Mutating a nanobody against MobC

The target is the plasmid mobilization relaxosome protein MobC, from Gammaproteobacteria.

Target sequence: MPTERRVTLRLSKNITDKFDSLAKETGLNYSVLMRNALMKANPKLPSKEGLKNQLQIIRLMSKSSNNINQIAHHLNSLNLQGKLEYNEFIHYLRILDTIEAQQHLLLSTITQ

Starting nanobody, numbered sequentially along the chain: QVKLEESGGGLVQAGRSLRLSCAASEHTSSIVAMGWFRQAPGKERESVAVISARSSITSYADSVKGRFTISRDNAKKTLYLQMNSLKPEDTAVYYCAAIYTDPYAPDSWGQGTQVTVSS

Folding the sequences together gives this model.
Amino acid sequence: MPTERRVTLRLSKNITDKFDSLAKETGLNYSVLMRNALMKANPKLPSKEGLKNQLQIIRLMSKSSNNINQIAHHLNSLNLQGKLEYNEFIHYLRILDTIEAQQHLLLSTITQ
Amino acid sequence: QVKLEESGGGLVQAGRSLRLSCAASEHTSSIVAMGWFRQAPGKERESVAVISARSSITSYADSVKGRFTISRDNAKKTLYLQMNSLKPEDTAVYYCAAIYTDPYAPDSWGQGTQVTVSS
């Protein structure tokens, strides 16, 4: 017996717009997002509030990653100006690395 | 701990260029940064260039800014140092290093490669 079956369905624009935005924000492809949403769905009681909350958390994490990148660029600028010693530079890199690892773990947990 | 092997050192005339490579073994420890250090005879080892493992943040010693470029190829697990406009003062043994996210883990070092810049 085949392990997969193709299903075709039509979705309203407001649903596809939400998934298009999520794909743009997260960088995940559409099929991954849809499969994850369907794997977690209760077909008897699909929850719009649960999906909305998950999408909002993913959006906030993407925005936080952009802010971390802005902090990293500022750190690099201070370093190029000679305002950071080597040990301070490594210390701040360790902090950034820890935050990025925590965000990556949270994102992968949410999108399973 | 990661194993590091440098290559690309040698004798070169001042004003010329040289590219160092550092191959990194597979490893399970989290590396926060990789870098190039150098030690001239009778001097302490000094940082030359450092690059963060997860981003494009770099740091250079003042003496090499504008002349040296650090980069990495994650697919090949290789760190590079492009050294342009070489000066006799750049003569040293160059070491590749890996710095771990865990501040209590000792840095990993390669064996070093000699760079000699003649007048």

Every structure and every effect on binding described here is predicted by computation, not measured.

The first mutant has isoleucine in place of Thr101, a CDR3 residue that hydrogen-bonds to the target's Asp97 and, through its backbone, to Arg94. Predicted binding is essentially unchanged, so the starting design remains the parent sequence, the best so far and the base for each new mutant. Isoleucine keeps the backbone bond and rests against Asp97, suggesting that packing can replace the side-chain hydrogen bond.

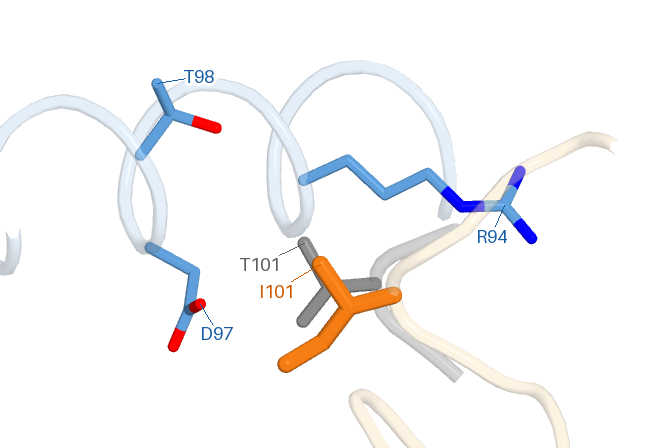
Isoleucine in place of Thr101 near the target's Arg94 and Asp97, with the old side chain gray, the new one orange and target residues blue. Throughout, dashed lines are the polar contacts of just the one model drawn; the text follows the consensus of the predictions, so the two can differ.

In CDR2, glutamine goes in place of Arg54, which forms a salt bridge with the target's Asp97. Predicted affinity decreases, and the mutation is dropped. The mutant has no reliable binding pose. Glutamine can hydrogen-bond but is neutral, so the missing positive charge is the likely cause.

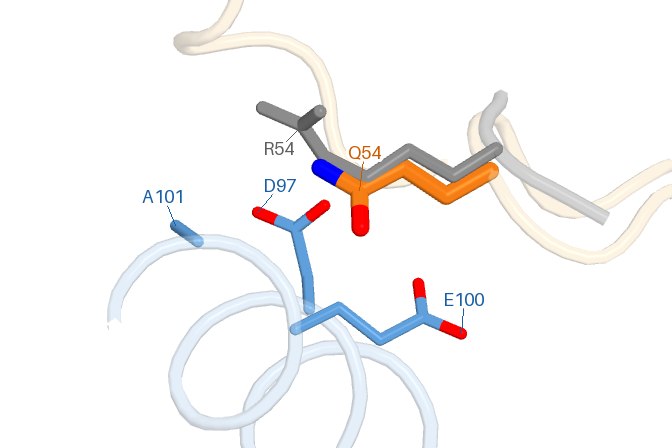
Glutamine in place of Arg54, overlaid on the parent's pose, near the target's Asp97 and Glu100.

The next mutant pairs lysine in place of Arg54, the partner of the target's Asp97, with leucine in place of Ile57, a CDR2 residue lying against the target's Asn76 and Phe89. Predicted binding is about the same, and neither is kept. Lysine preserves the salt bridge and leucine touches the same residues as isoleucine, although the nanobody's Ser59 loses its hydrogen bond to the target's Asn79. Conserving charge and hydrophobic character appears to be tolerated.

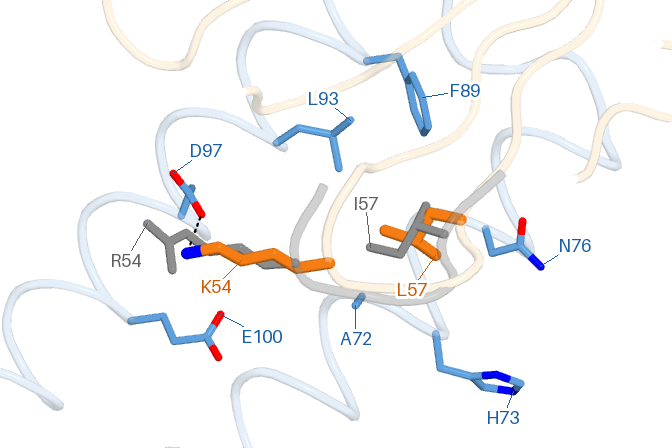
Lysine in place of Arg54 and leucine in place of Ile57, with the target's Asn76, Phe89 and Asp97.

Two CDR1 mutations come together: arginine in place of Ser30, which grazes the target's Asp97, and isoleucine in place of Ala33, which lightly touches its Ile90 and Leu93. Predicted binding is reduced, and the parent sequence stands. The complex cannot be modelled with confidence. Either larger side chain might crowd the interface, but their effects cannot be separated.

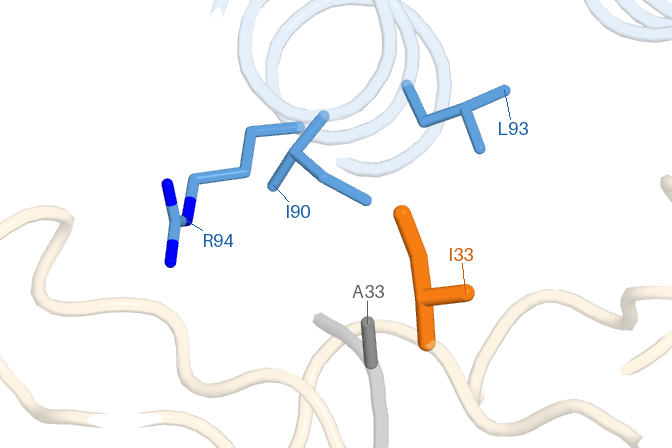
Isoleucine in place of Ala33, near the target's Ile90 and Leu93.

Arginine is then tried in place of Ser55, a CDR2 residue with no stable target contact. Predicted affinity increases, and this mutant becomes the parent sequence. Arg55 hydrogen-bonds to the target's Asn69, lies against Ala72 and forms a salt bridge with Glu100. Its length and charge probably let it use a surface that serine could not reach.

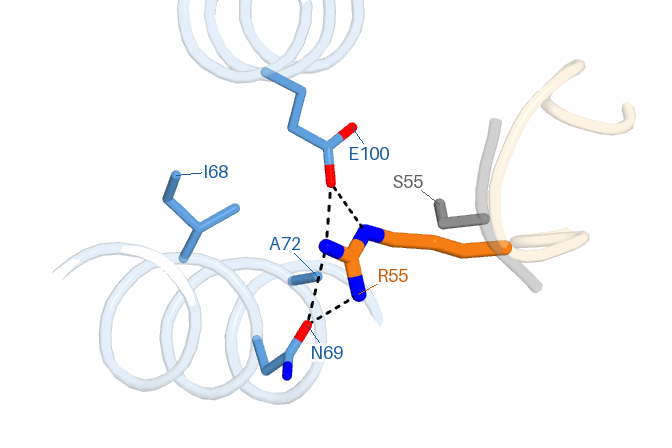
Arginine in place of Ser55, with the target's Asn69, Ala72 and Glu100.

The following mutant carries aspartate in place of Arg54, which now bridges to both Asp97 and Glu100 of the target. Predicted affinity falls sharply, and arginine stays. No dependable pose emerges, plausibly because a negative charge beside acidic residues turns attraction into repulsion.

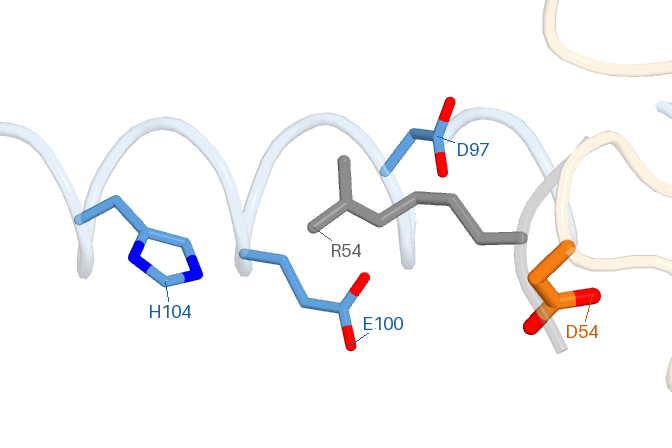
Aspartate in place of Arg54, near the target's Asp97 and Glu100.

In CDR3, serine goes in place of Pro103, whose ring sits against the target's Arg94. With predicted binding reduced, the mutation is set aside. The mutant's placement is uncertain. Proline offers both a nonpolar surface and a stiff backbone, and losing either could loosen the loop's hold on Arg94.

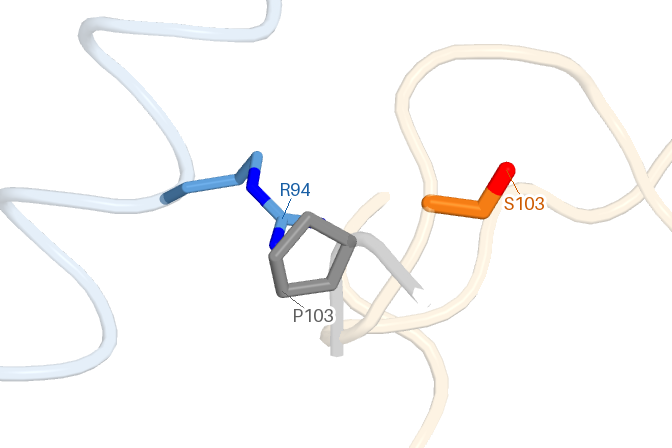
Serine in place of Pro103, beside the target's Arg94.

Next comes tryptophan in place of Val32, the CDR1 residue nestled against the target's Leu93, Arg94 and Asp97. Predicted binding is greatly reduced, so valine is retained. The mutant finds no convincing pose. Valine seems to fit this spot closely, leaving too little room for an indole ring.

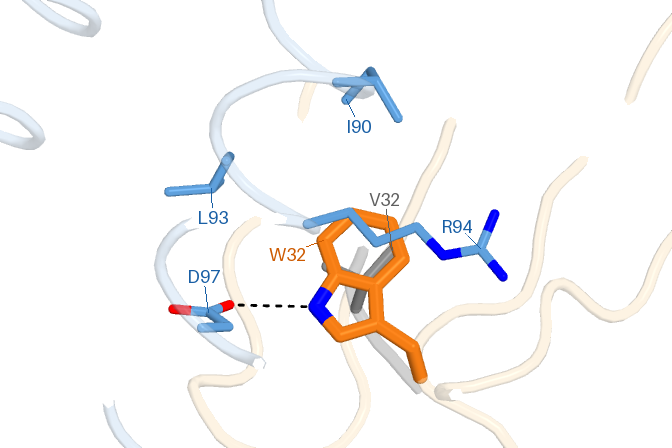
Tryptophan in place of Val32, with the target's Leu93, Arg94 and Asp97.

Another CDR3 mutant has serine in place of Ile99, which contacts the target's Ile90, and aspartate in place of Thr101, which bonds to its Arg94 and Asp97. The result is a large decrease in predicted affinity, and both are discarded. The pose is unresolved. Serine gives up hydrophobic surface and aspartate brings a like charge toward Asp97, so either could be responsible.

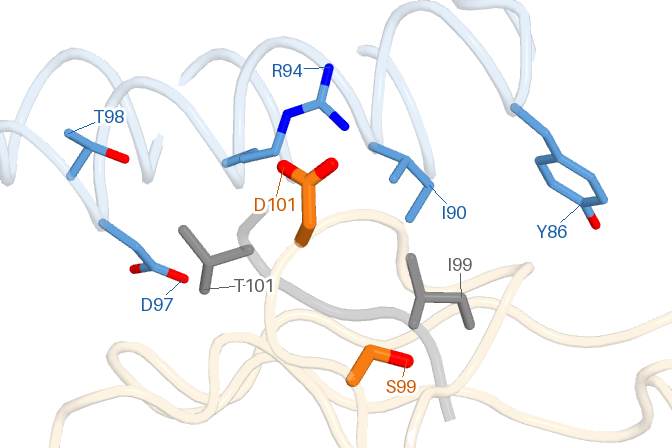
Serine in place of Ile99 and aspartate in place of Thr101, near the target's Ile90, Arg94 and Asp97.

Glycine in place of Ala33, at the edge of the target's Ile90 and Leu93, is combined with tyrosine in place of Arg54, the partner of its Asp97 and Glu100. Predicted binding is much reduced, leaving the parent sequence as it was. No trustworthy complex is obtained. Tyrosine cannot form salt bridges, which fits the earlier results at position 54, but glycine may share the blame.

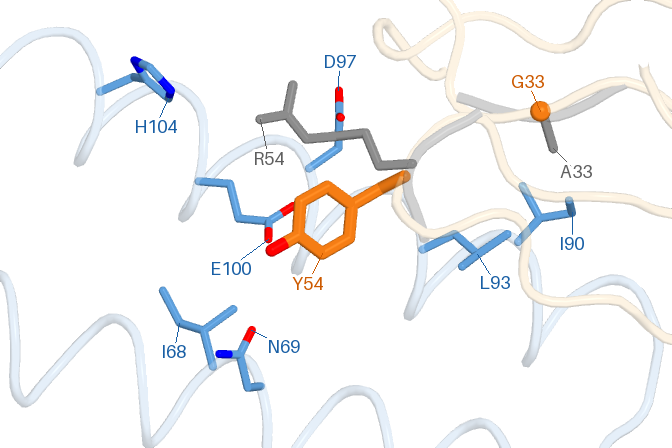
Glycine in place of Ala33 and tyrosine in place of Arg54, overlaid on the parent's pose, with the target's Ile90, Leu93, Asp97 and Glu100.

Glutamine is tested in place of Arg55, which contacts the target's Asn69, Ala72 and Glu100. Predicted affinity decreases, so Arg55 remains. Glutamine manages a hydrogen bond to Glu100, but the salt bridge and the other contacts disappear. A polar group alone seems a poor substitute for arginine's reach and charge.

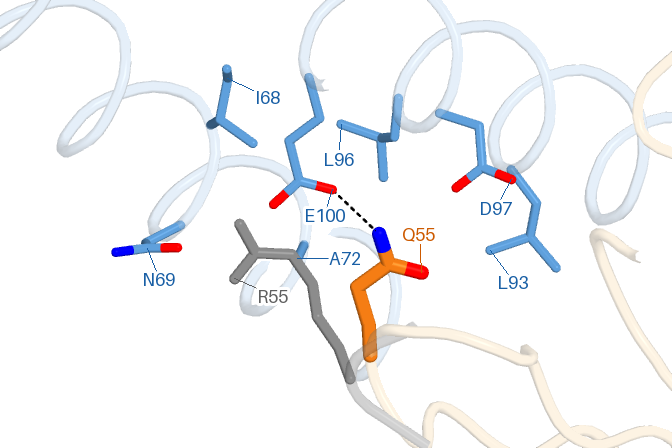
Glutamine in place of Arg55, with the target's Asn69, Ala72 and Glu100.

Glycine in place of Ala33 now appears alone, removing a methyl group that brushes the target's Ile90 and Leu93. Predicted binding is reduced, and alanine is kept. Glycine makes no lasting contact, and the nanobody's Val32 and Thr101 stop packing against the target's Asp97, although Ile57 gains contact with the target's Leu93. Alanine may matter mainly by holding its neighbors in position.

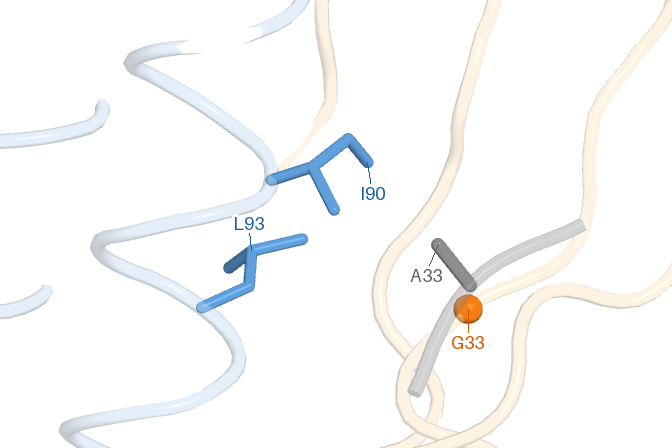
Glycine in place of Ala33, near the target's Ile90 and Leu93.

The next pair is arginine in place of Ile57, which touches the target's Asn76 and Phe89, and serine in place of Thr101, which engages its Arg94 and Asp97. Predicted affinity goes down, and neither is carried forward. Arg57 keeps Asn76 but exchanges Phe89 for Leu93, while Ser101 retains the hydrogen bonds without packing on Asp97. Lost nonpolar contact at either site could explain the decrease.

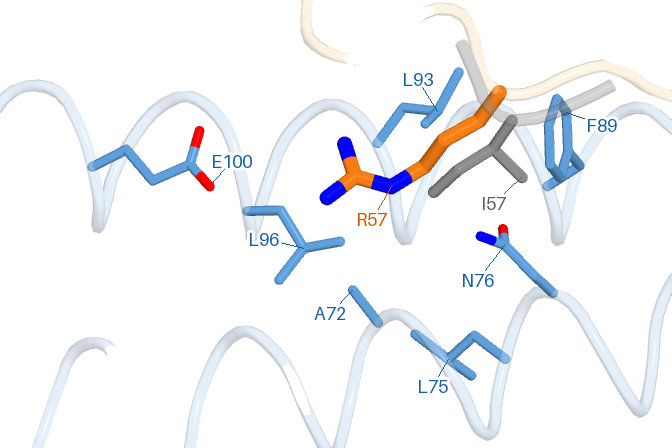
Arginine in place of Ile57, with the target's Asn76, Phe89 and Leu93.

In CDR2, lysine goes in place of Ser59, which hydrogen-bonds to the target's Asn79 and touches Phe89. Predicted binding is improved, making this the new parent sequence. Lys59 runs along the target's Asn79, Tyr86 and Phe89 and hydrogen-bonds to the backbone of Leu84, in a loop. The bond to Asn79 is lost, but the long hydrocarbon stem and the amino tip probably more than compensate.

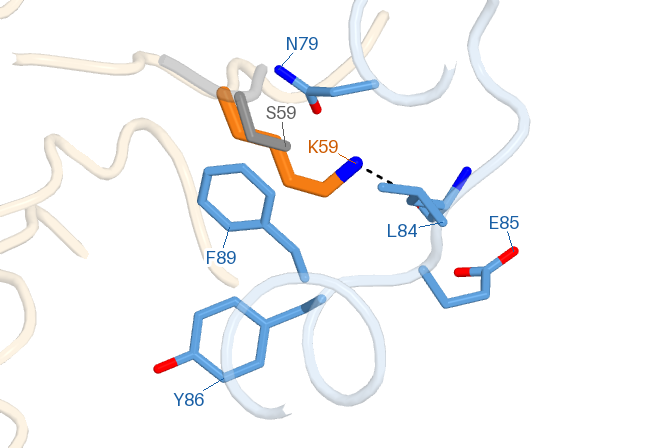
Lysine in place of Ser59, with the target's Asn79, Leu84, Tyr86 and Phe89.

A CDR1 mutant combines glycine in place of Val32, which sits on the target's Leu93, Arg94 and Asp97, with leucine in place of Ala33, which skims its Ile90 and Leu93. Predicted affinity drops steeply, and both are rejected. The binding geometry is uncertain. Glycine may leave a gap while leucine overfills the adjacent space, though this mutant cannot distinguish the two effects.

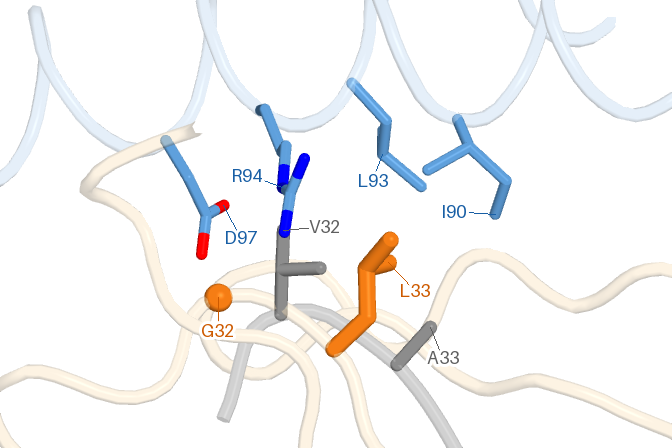
Glycine in place of Val32 and leucine in place of Ala33, with the target's Ile90, Leu93, Arg94 and Asp97.

Proline is then put in place of Val32, against the same Leu93, Arg94 and Asp97 of the target. Predicted binding is strongly reduced, and the parent sequence is unchanged. Again there is no reliable pose. Proline is close to valine in size but restricts the backbone and lacks an amide hydrogen, suggesting that shape and loop conformation matter here as well as volume.

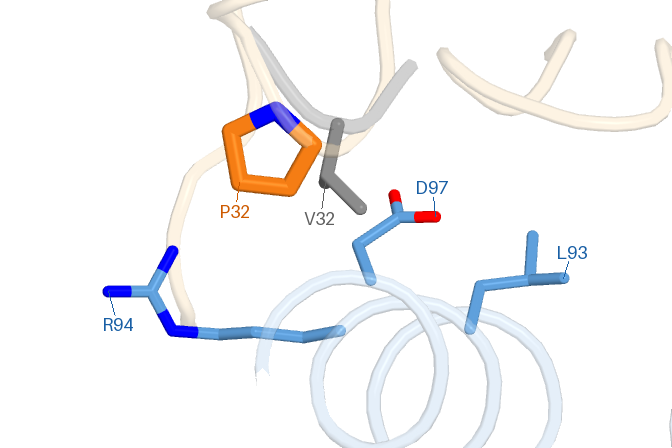
Proline in place of Val32, with the target's Leu93, Arg94 and Asp97.

In CDR3, tyrosine goes in place of Ile99, which now only grazes the target's Tyr86, Ile90 and Arg94. Predicted affinity decreases greatly, so isoleucine stays. Tyr99 hydrogen-bonds to Tyr86 and packs against it and Ile90, and the nanobody's Lys59 gains a bond to the target's Asn79. However, Thr101 loses its backbone bond to the target's Arg94. The ring may displace CDR3, costing more than the added contacts provide.

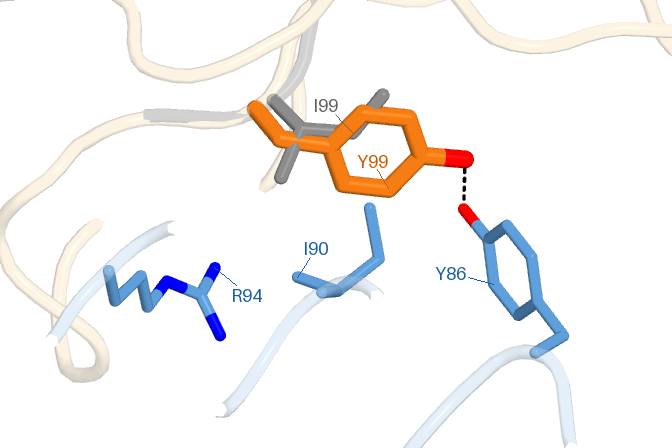
Tyrosine in place of Ile99, with the target's Tyr86, Ile90 and Arg94.

Phenylalanine in place of Ile57, next to the target's Asn76 and Phe89, is paired with serine in place of Asp102, a CDR3 residue in slight contact with its Arg94. Predicted affinity increases, and both mutations enter the parent sequence. Phe57 keeps the old contacts and extends to the target's Ala72 and His73, while Lys59 gains a hydrogen bond to the target's Asn79. Ser102 still only brushes Arg94. Broader aromatic packing is a plausible explanation, but neither mutation is tested alone.

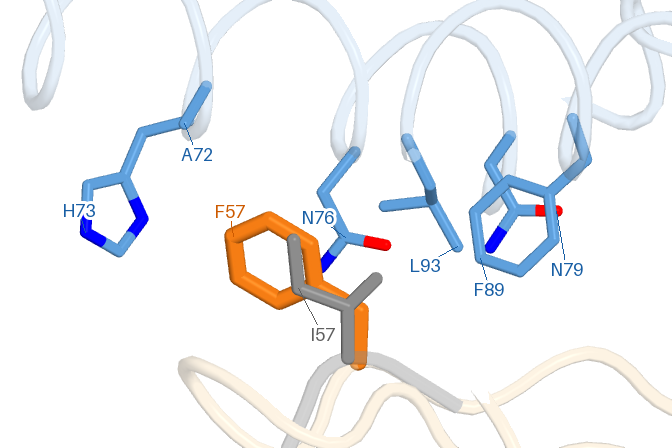
Phenylalanine in place of Ile57, with the target's Ala72, His73, Asn76 and Phe89.

In CDR1, methionine goes in place of Ile31, which has no consistent target contact. Predicted binding is essentially unchanged, and the mutation is not adopted. Methionine just reaches the target's Asp97, while Val32 loses its packing and Thr101 its hydrogen bond with that residue. These shifts do not explain the unchanged prediction.

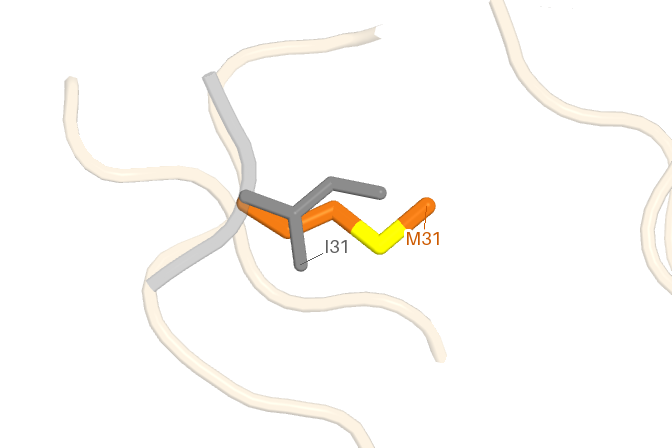
Methionine in place of Ile31, with no target residue close enough to be shown.

The best design overall has arginine in place of Ser55, phenylalanine in place of Ile57, lysine in place of Ser59 and serine in place of Asp102. Its predicted binding is greatly improved over the start, and its interface is modelled with moderate confidence.

Final sequence: QVKLEESGGGLVQAGRSLRLSCAASEHTSSIVAMGWFRQAPGKERESVAVISARRSFTKYADSVKGRFTISRDNAKKTLYLQMNSLKPEDTAVYYCAAIYTSPYAPDSWGQGTQVTVSS

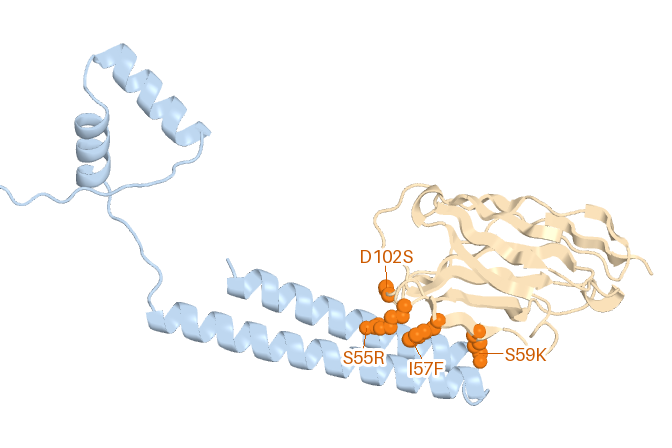
The whole final complex, with the target pale blue, the nanobody pale orange and side chains that differ from the start as orange spheres.

Against this largely helical surface of MobC, the predictions favor long, positively charged side chains at nanobody positions 54 and 55, facing the target's acidic Asp97 and Glu100. In the final model, both arginines pair with Glu100. They also favor lysine at 59, reaching the target's Leu84 backbone, and a hydrophobic residue at 57, with phenylalanine in the best design. The target's Tyr86 and Phe89 meet a further patch formed by the nanobody's Phe37, Ser47 and Val50, which is never varied.

Around the target's Ile90, Leu93 and Arg94, the predictions favor keeping the existing fit: valine at nanobody position 32, alanine at 33, isoleucine at 99 and proline at 103, along with the backbone bonds from Tyr100 and Thr101 to Arg94. Position 101 tolerates threonine or isoleucine. The changes to avoid are neutral or acidic residues at 54, shorter neutral ones at 55, tryptophan or proline at 32, glycine at 33, and added bulk at 99 that pulls the CDR3 backbone away from the target.